# Designing a minibinder against a CBM-cenC domain-containing protein

The target, a CBM-cenC domain-containing protein from Mucilaginibacter: MKVYSSIACMLLLLLAAGKVQAQKNLITNGGFEDEMYGWNDGGVKLTPWDVKTGKNSCAIIATNAANWLGIDQLVVIPKKVGKLEVSAWLKTINVVKGKDDWNGAVFSVEFLDKADKKVGEGINIVTLTGDHSWELASKEALIPAGAVRFKLLMAMGYATGTFLIDDVAVKAIMSDPVTKN

The starting binder: MTEKEKLRAEAREELKKYIENLEKNPNLDDEEIEIQVYIVIQQQDNPEFAEVMREYYEEYKEEKKKEEQ

Predicted complex (target, then binder):
């Protein structure tokens, strides 16, 4: 049986991992502790009644499945970023979608060029229906060529029910010297 | 029917339907239902509408409490 020193193993892991990439959150007010500051708000409200962290979460309650209701942020992509790590804590109650597979509690990212036109496919982190206790949703997204901004969207899309959101984050993963964007 | 009487009837009916929909869900216990009801009342833009909903929910809870005794 091999026994390794905890200190030596920790040091070797740090050296083998190389440089730790900067983990700046590109989302303003992702924890919803400063009202809706930074968010383009389509008519949602914060709640202190059901929270993952802090004092507030964002609640999107839709009683009519004929519309989209949600929030978004349009964010400039920093130079030399190759990927985004996109995450949020999510909860749903009684989410009933319409007829299309796109319907539900939506968490997605679009990429935009200088003219605010979509480039690439974007990424759907998750679309939820039904009931989900607080769960972490997370995906990495490659930044397509020509993208200069991303739009993070969180919405009830053609569905009824309750979509709770907390701790929204987008972290830049820098390109290493060998990888090109 | 006056505008105030219409508002009151609409708020009570809307919340009644909302509670009934939550109660059909076997995954929700009474505590979760109560939390979700308070959230939806807080979300109402019209403060009179929200106040009537709050009044109705207190009546609903008292009647449910009596039925369980």
């Amino acid at each position: 049986m091999k026994v390794y020193s905890s200190i030596a193993c920790m040091l070797l892991l740090l050296l083998a991992a190389g440089k730790v990439q900067a983990q700046k959150n590109l989302i303003t007010n992702g924890g919803f502790e400063d009202e809706m500051y930074g968010w383009n708000d389509g008519g949602v409200k914060l709640t202190p009644w059901d929270v993952k962290t802090g004092k507030n979460s964002c609640a999107i309650i839709a009683t009519n499945a004929a519309n989209w209701l949600g929030i978004d942020q349009l964010v400039v992509i920093p130079k030399k970023v190759g990927k985004l790590e996109v995450s949020a804590w999510l909860k749903t109650i009684n989410v009933v979608k319409g007829k299309d597979d796109w319907n539900g509690a939506v968490f997605s990212v679009e990429f935009l060029d200088k003219a605010d036109k979509k480039v690439g496919e974007g990424i759907n982190i998750v679309t939820l229906t039904g009931d989900h206790s607080w769960e972490l949703a997370s995906k990495e997204a490659l930044i397509p060529a020509g993208a200069v901004r991303f739009k993070l969207l969180m919405a009830m899309g053609y569905a009824t029910g309750t979509f709770l959101i907390d701790d929204v984050a987008v972290k830049a993963i820098m390109s290493d010297p060998v990888t090109k964007n | 029917m006056t505008e105030k009487e219409k508002l009151r009837a609409e708020a009570r009916e809307e919340l009644k339907k909302y509670i009934e929909n939550l109660e059909k869900n076997p995954n929700l216990d009474d505590e979760e239902i109560e939390i979700q009801v308070y959230i939806v009342i807080q979300q109402q833009d019209n403060p009179e509408f929200a106040e009537v909903m709050r009044e109705y929910y207190e009546e609903y809870k008292e009647e449910k409490k009596k039925e369980e005794q």

Every structure and outcome here is a prediction model's reading of the interface, and none is a laboratory measurement.

## Helix 2 and the surface around target W49

Under N21R/Y38K/I39M/V40L, predicted affinity for the target goes up. In the binder's helix 1, N21 only grazes target N94, whereas R21 hydrogen-bonds to the backbone of target T63 and, through its own backbone, to N94. In helix 2, K38 lies against target W49 as the tyrosine did, M39 adds target L164 to its contacts with T47 and W49, and position 40 shifts from target I61 to T63.

Binder E14, Y18 and Q36 also gain hydrogen bonds, while E32 loses its salt bridge to target K91. Longer reach may help, but no single mutation can take the credit. This candidate becomes the baseline.

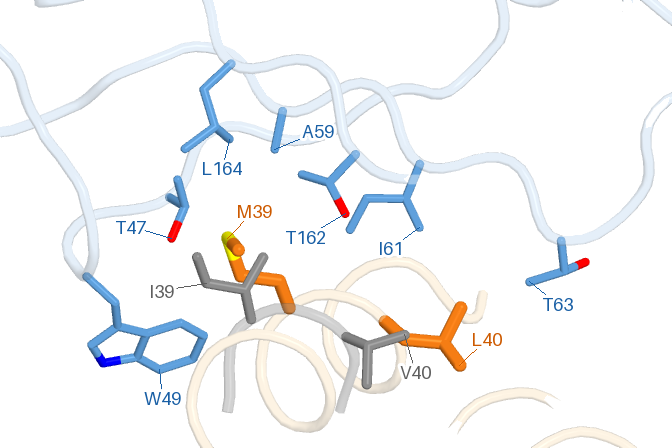
I39M and V40L near target T47, W49, I61, T63 and L164, with old side chains gray, new ones orange and target residues blue. These views use one predicted model apiece and draw its polar contacts as dashes; the text counts only contacts that most of the models share.

Q42D is worth a look, because it improves predicted binding. Binder Q42 hydrogen-bonds to the backbone of target L46 and rests against W49, while D42 hydrogen-bonds to W49 itself. A short carboxylate is a good acceptor for the indole NH of tryptophan, which plausibly explains the gain. D42 joins the baseline.

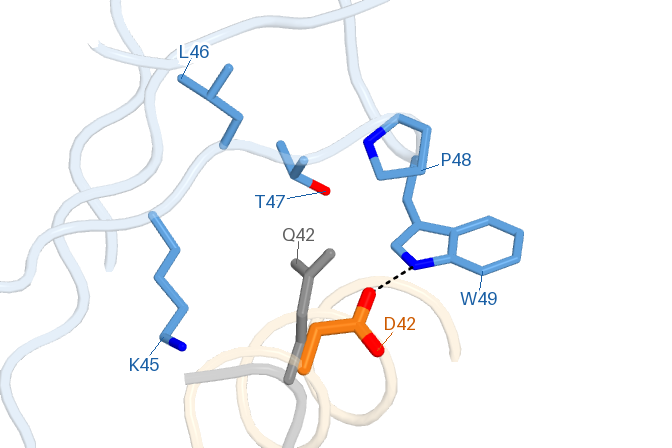
Q42D beside target L46, T47 and W49.

I35L/Q36H/L40I/D42L likely disfavors complex formation strongly, and the model cannot place the binder reliably. Leucine at 42 cannot accept the hydrogen bond from target W49. Also at stake are binder I35's contact with W49 and Q36's contacts with target I93 and T162, so the damage may have several sources. The baseline stays.

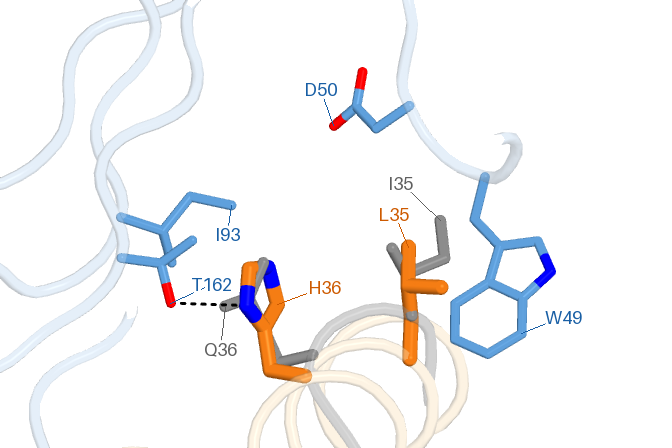
Q36H and I35L with target W49, D50, I93 and T162.

## The connecting loop and its flanking helices

Under Y18N/N25Q/K38I, predicted affinity falls sharply, and no dependable bound arrangement emerges. In the baseline, Y18 lies against target T63, loop residue N25 hydrogen-bonds to target N94 and D131, and K38 rests on target W49. Glutamine keeps the amide at 25 but extends it by one carbon, which could spoil the geometry. Losing the ring at 18 may matter just as much.

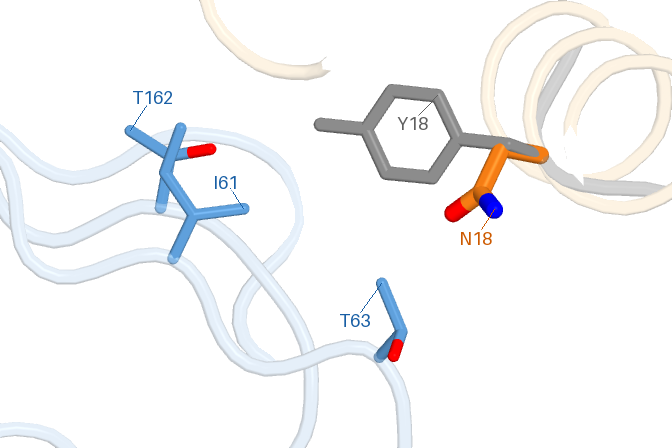
Y18N, overlaid on the baseline pose, near target I61, T63 and T162.

N27V/I35V/Q36K/L40E merits attention because it greatly impairs predicted binding, leaving the binder's position uncertain. Binder N27 and L40 make only light contacts in the baseline, but I35 meets target W49, and Q36 touches target I93 and hydrogen-bonds to T162. The mutations shorten one hydrophobic side chain and bring charges near target I61 and I93, where shedding water would probably be costly.

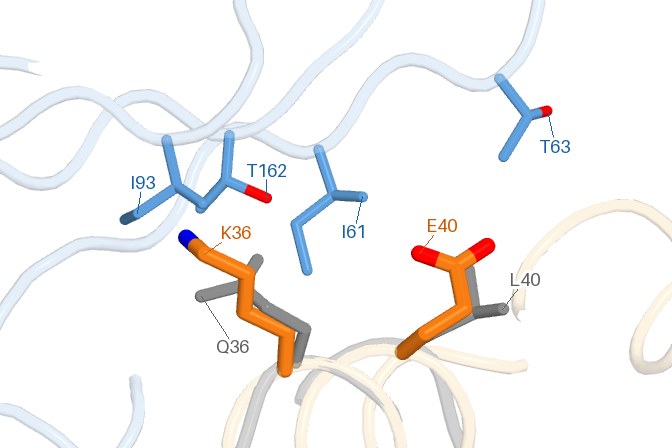
Q36K and L40E, overlaid on the baseline pose, with target I61, T63, I93 and T162.

E14K/L22K/L28A/Q43V likely works heavily against complex formation, and the model finds no convincing way to dock it. Binder L22 and L28 normally sit against target N94 and I93, so adding a charge to one and trimming the other could weaken that patch. Valine at 43 also lacks the amide with which Q43 bonds to the backbone of target A59.

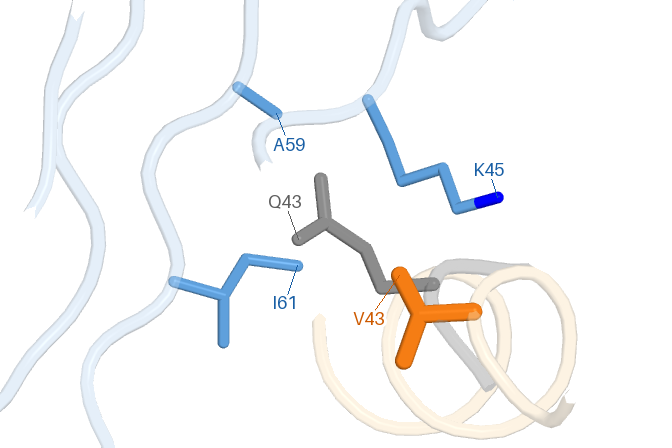
Q43V beside target K45, A59 and I61.

Under L22M/M39I/Q43F, predicted affinity holds about steady. Binder position 22 moves from target N94 to I93, and I39 touches the same target residues as M39: T47, W49 and L164. F43 gives up the bond to target A59 but spreads across V44, K45 and I61. Elsewhere, binder E32 regains its salt bridge and N27 bonds to target D131, while Q36 loses its bond to target T162. Gains and losses seem to cancel, and the baseline is kept.

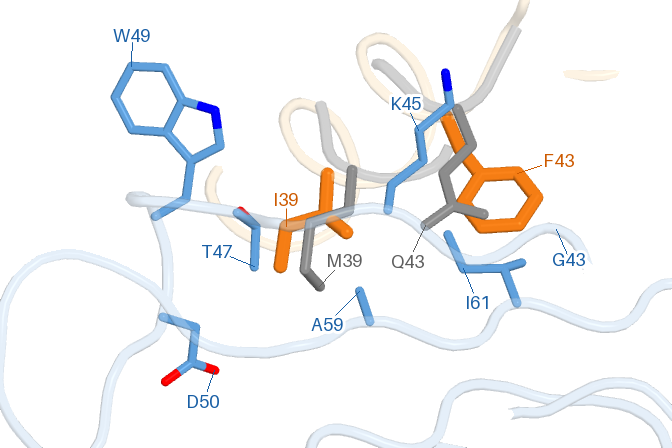
M39I and Q43F near target K45, T47, W49, A59 and I61.

R21S/N25L/D45Y is instructive because it severely impairs predicted binding, with no trustworthy complex to inspect. Serine probably cannot match binder R21's reach to target T160. Leucine cannot supply N25's hydrogen bonds to target N94 and D131, and tyrosine lacks the charge that pairs binder D45 with target K45. Any of these losses could be responsible.

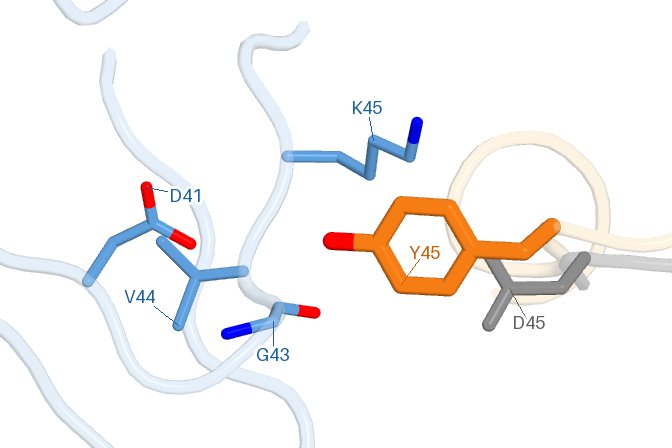
D45Y near target D41, G43, V44 and K45.

## Binder position 43 and the periphery

Q43F alone likely disfavors complex formation. The ring again covers target V44, K45 and I61, but the bond to the A59 backbone is gone, and binder Y18 loses contact with target T63. Glutamine's hydrogen bond appears to be worth more here than the added nonpolar surface. The comparison also suggests that L22M, M39I or both offset this cost in the earlier candidate. The baseline keeps Q43.

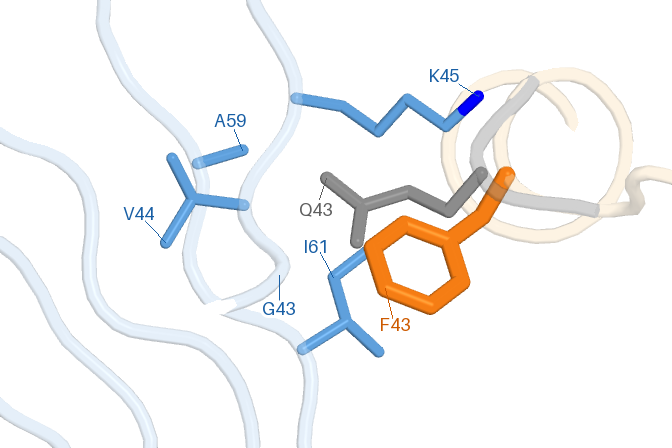
Q43F with target V44, K45, A59 and I61.

Under E3D, predicted affinity is essentially unchanged. Neither residue at this position, near the start of the binder's helix 1, has a lasting contact with the target, and the charge is preserved. A hydrogen bond appears between binder N27 and target D131 with no evident benefit. The mutation is not carried forward.

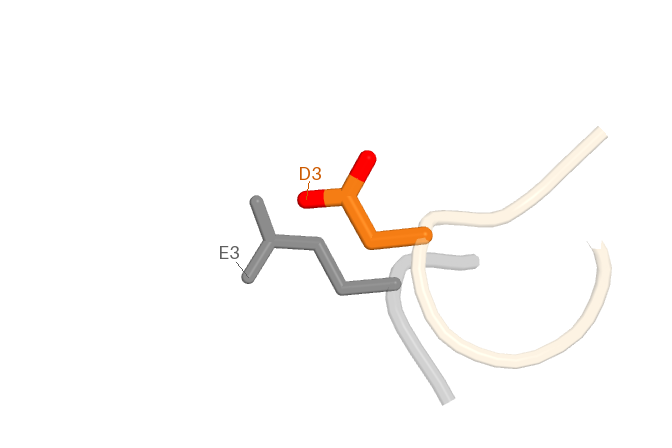
E3D, with no target residue near enough to draw.

E14Y/Q36R/L40F/Q43Y deserves a look because it sharply impairs predicted binding, and the binder has no well-defined placement. Every replacement is bulkier. Binder E14 and L40 only brush the target around T63, yet that does not guarantee room for aromatic rings. Crowding is one possible cause, and disruption of the bonds from binder Q36 to target T162 and Q43 to target A59 is another.

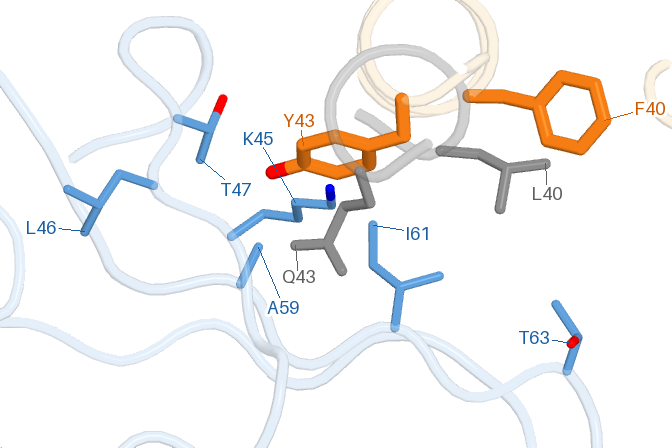
Q43Y and L40F near target K45, A59, I61 and T63.

## The two helices across target I61 and T63

R21Q/L28F/K38L/Q43K likely disfavors complex formation by a wide margin, and the binder settles in a different orientation. Q21 leaves target T160 and hydrogen-bonds to I93, N94 and T162, while F28 moves from target I93 to T47 and W49. L38 loses contact with W49, and K43 sits near the like charge of target K45, which probably repels it. New hydrogen bonds are no proof of a better interface when the whole binder has moved.

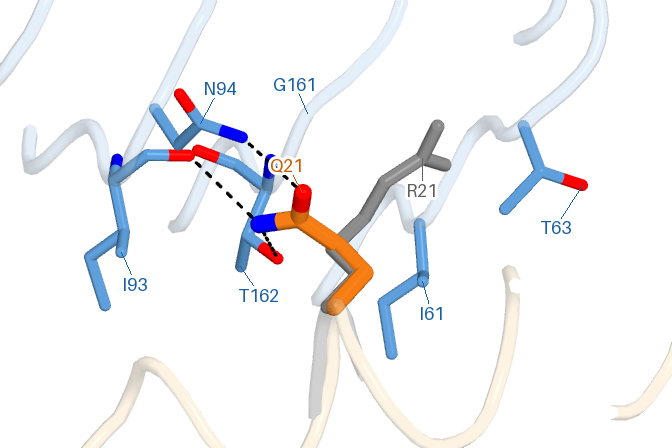
R21Q with target T63, I93, N94 and T162, showing the old binder overlaid on the new pose.

Under R21Y/K38H/M39Q, predicted affinity drops steeply, and the modelled complex is unreliable. Binder M39 lies against target T47, W49 and L164, a largely nonpolar site that isoleucine also fills. A glutamine amide may go unsatisfied there. Rings at 21 and 38 also replace flexible chains that reach target T160 and W49, so the cause remains open.

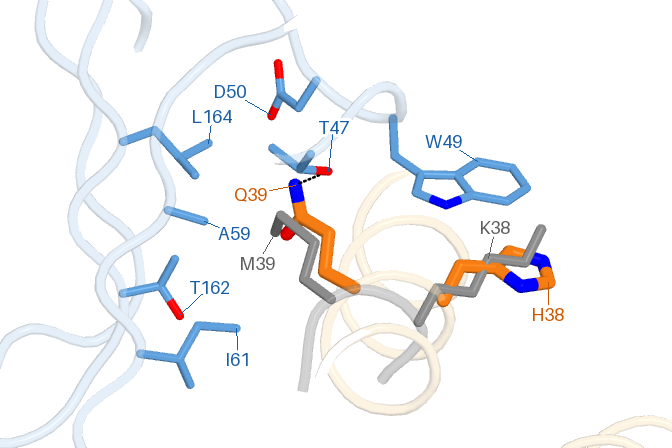
M39Q and K38H near target T47, W49, D50 and L164.

E14R/Y18I/D42N/Q43F is worth examining because it greatly impairs predicted binding, and no credible pose results. It includes Q43F, already unfavorable alone, and removes the charge from binder D42, the partner of target W49. Near target T63, binder position 14 reverses its charge and position 18 loses its ring. The larger drop suggests that these additions do further harm.

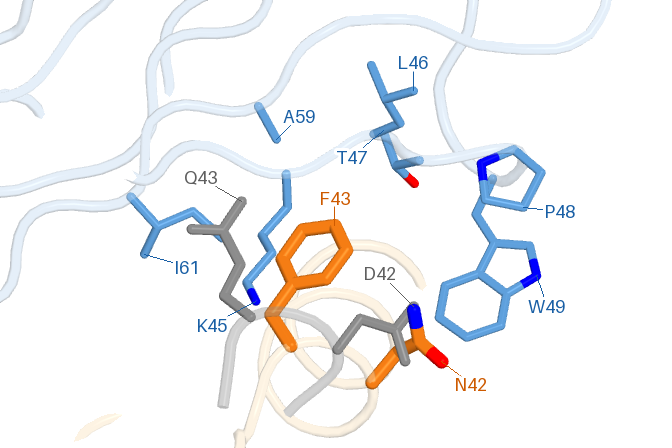
Q43F and D42N with target K45, W49, A59 and I61.

Y18H/L22T/M39R/Q43L likely disfavors complex formation strongly, with the binder's location left unresolved. Arginine at 39 brings a charge to the site beside target W49 and L164, and leucine at 43 cannot bond to target A59. The smaller, polar residues at 18 and 22 may also cover target T63 and N94 less well.

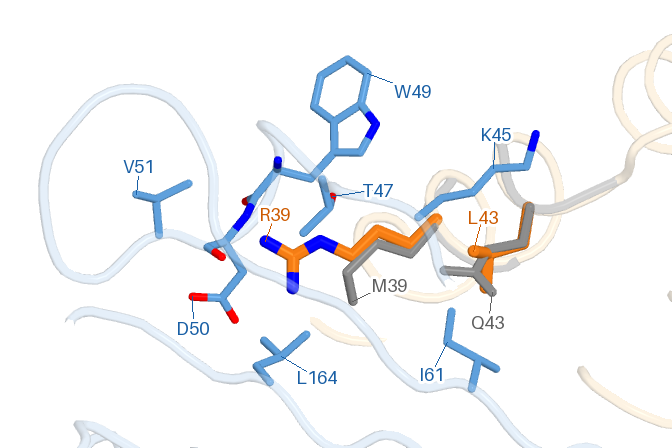
M39R and Q43L, overlaid on the baseline pose, near target K45, T47, W49, I61 and L164.

Under L28V/Q36I/L40P, predicted affinity goes down a long way. V28 scarcely reaches target I93, and I36 trades contacts with target I93 and T162 for one with W49. P40 touches target I61 and T63, but proline lacks the backbone NH that a helix needs. Distortion of helix 2 could explain why binder K38 and M39 both lose W49. The baseline still dates from Q42D.

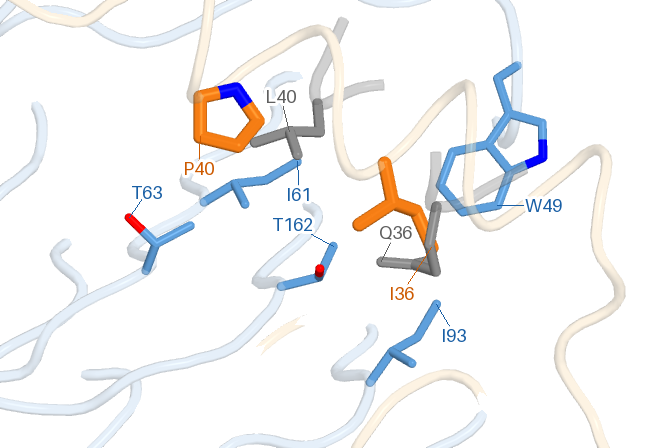
Q36I and L40P with target W49, I61, T63, I93 and T162.

K17G/Y18F/L22M repays a look, because it improves predicted binding. Binder position 17 has no lasting target contact before or after. Without the hydroxyl, the ring at 18 moves from target T63 to I61, a more hydrophobic partner, while M22 stays against target N94. Binder L28 gains contact with N94 and Q36 nestles against target T162, although M39 loses target L164. Better nonpolar fit is a reasonable inference, but the mutations' individual effects are unknown. This candidate becomes the baseline.

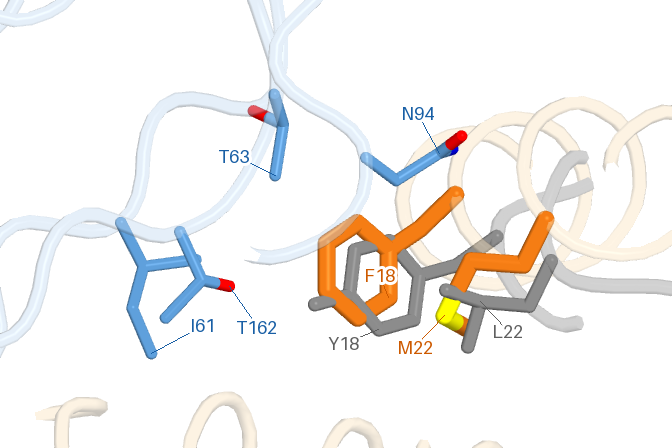
Y18F and L22M near target I61, T63, N94 and T162.

## What the target asks of a binder

That last baseline is the best design overall. It carries K17G/Y18F/N21R/L22M/Y38K/I39M/V40L/Q42D, has a confidently modelled interface and is predicted to bind far better than the start.

Final binder: MTEKEKLRAEAREELKGFIERMEKNPNLDDEEIEIQVKMLIDQQDNPEFAEVMREYYEEYKEEKKKEEQ

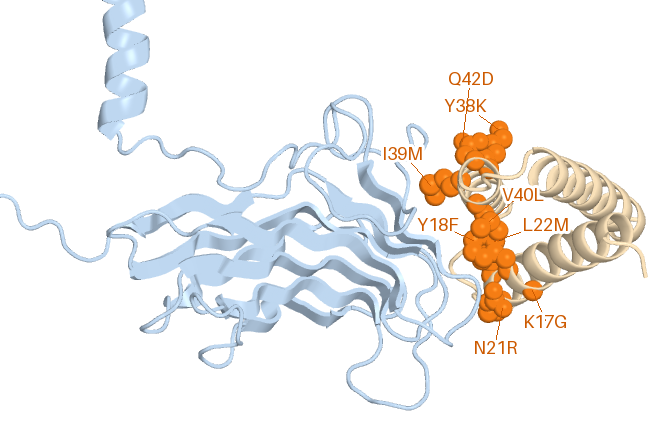
The final complex, with the target pale blue, the binder pale orange and side chains that differ from the start as orange spheres.

Around target W49, the predictions favor aspartate at binder position 42 for hydrogen bonding, a hydrophobic side chain such as methionine at 39, and lysine lying alongside at 38. Near target K45, A59 and I61, they favor glutamine at 43, which bonds to the backbone, and they retain the salt bridge from binder D45. The preferences at 42 and 43 rest on single mutations, while the rest are inferred from combinations and contacts.

Over target I61 and T63, the favored binder residues are nonpolar F18 and L40, with E14 and R21 supplying hydrogen bonds to T63. Around target I93, N94, D131 and T162, the best model uses binder M22 and L28 for packing and the amides of N25 and Q36 for hydrogen bonding.

The predictions argue against polar or charged residues at binder position 39, proline within helix 2, positive charge beside target K45, smaller side chains at 28, and trading the hydrogen-bonding groups at 25, 36, 42 and 43 for nonpolar bulk.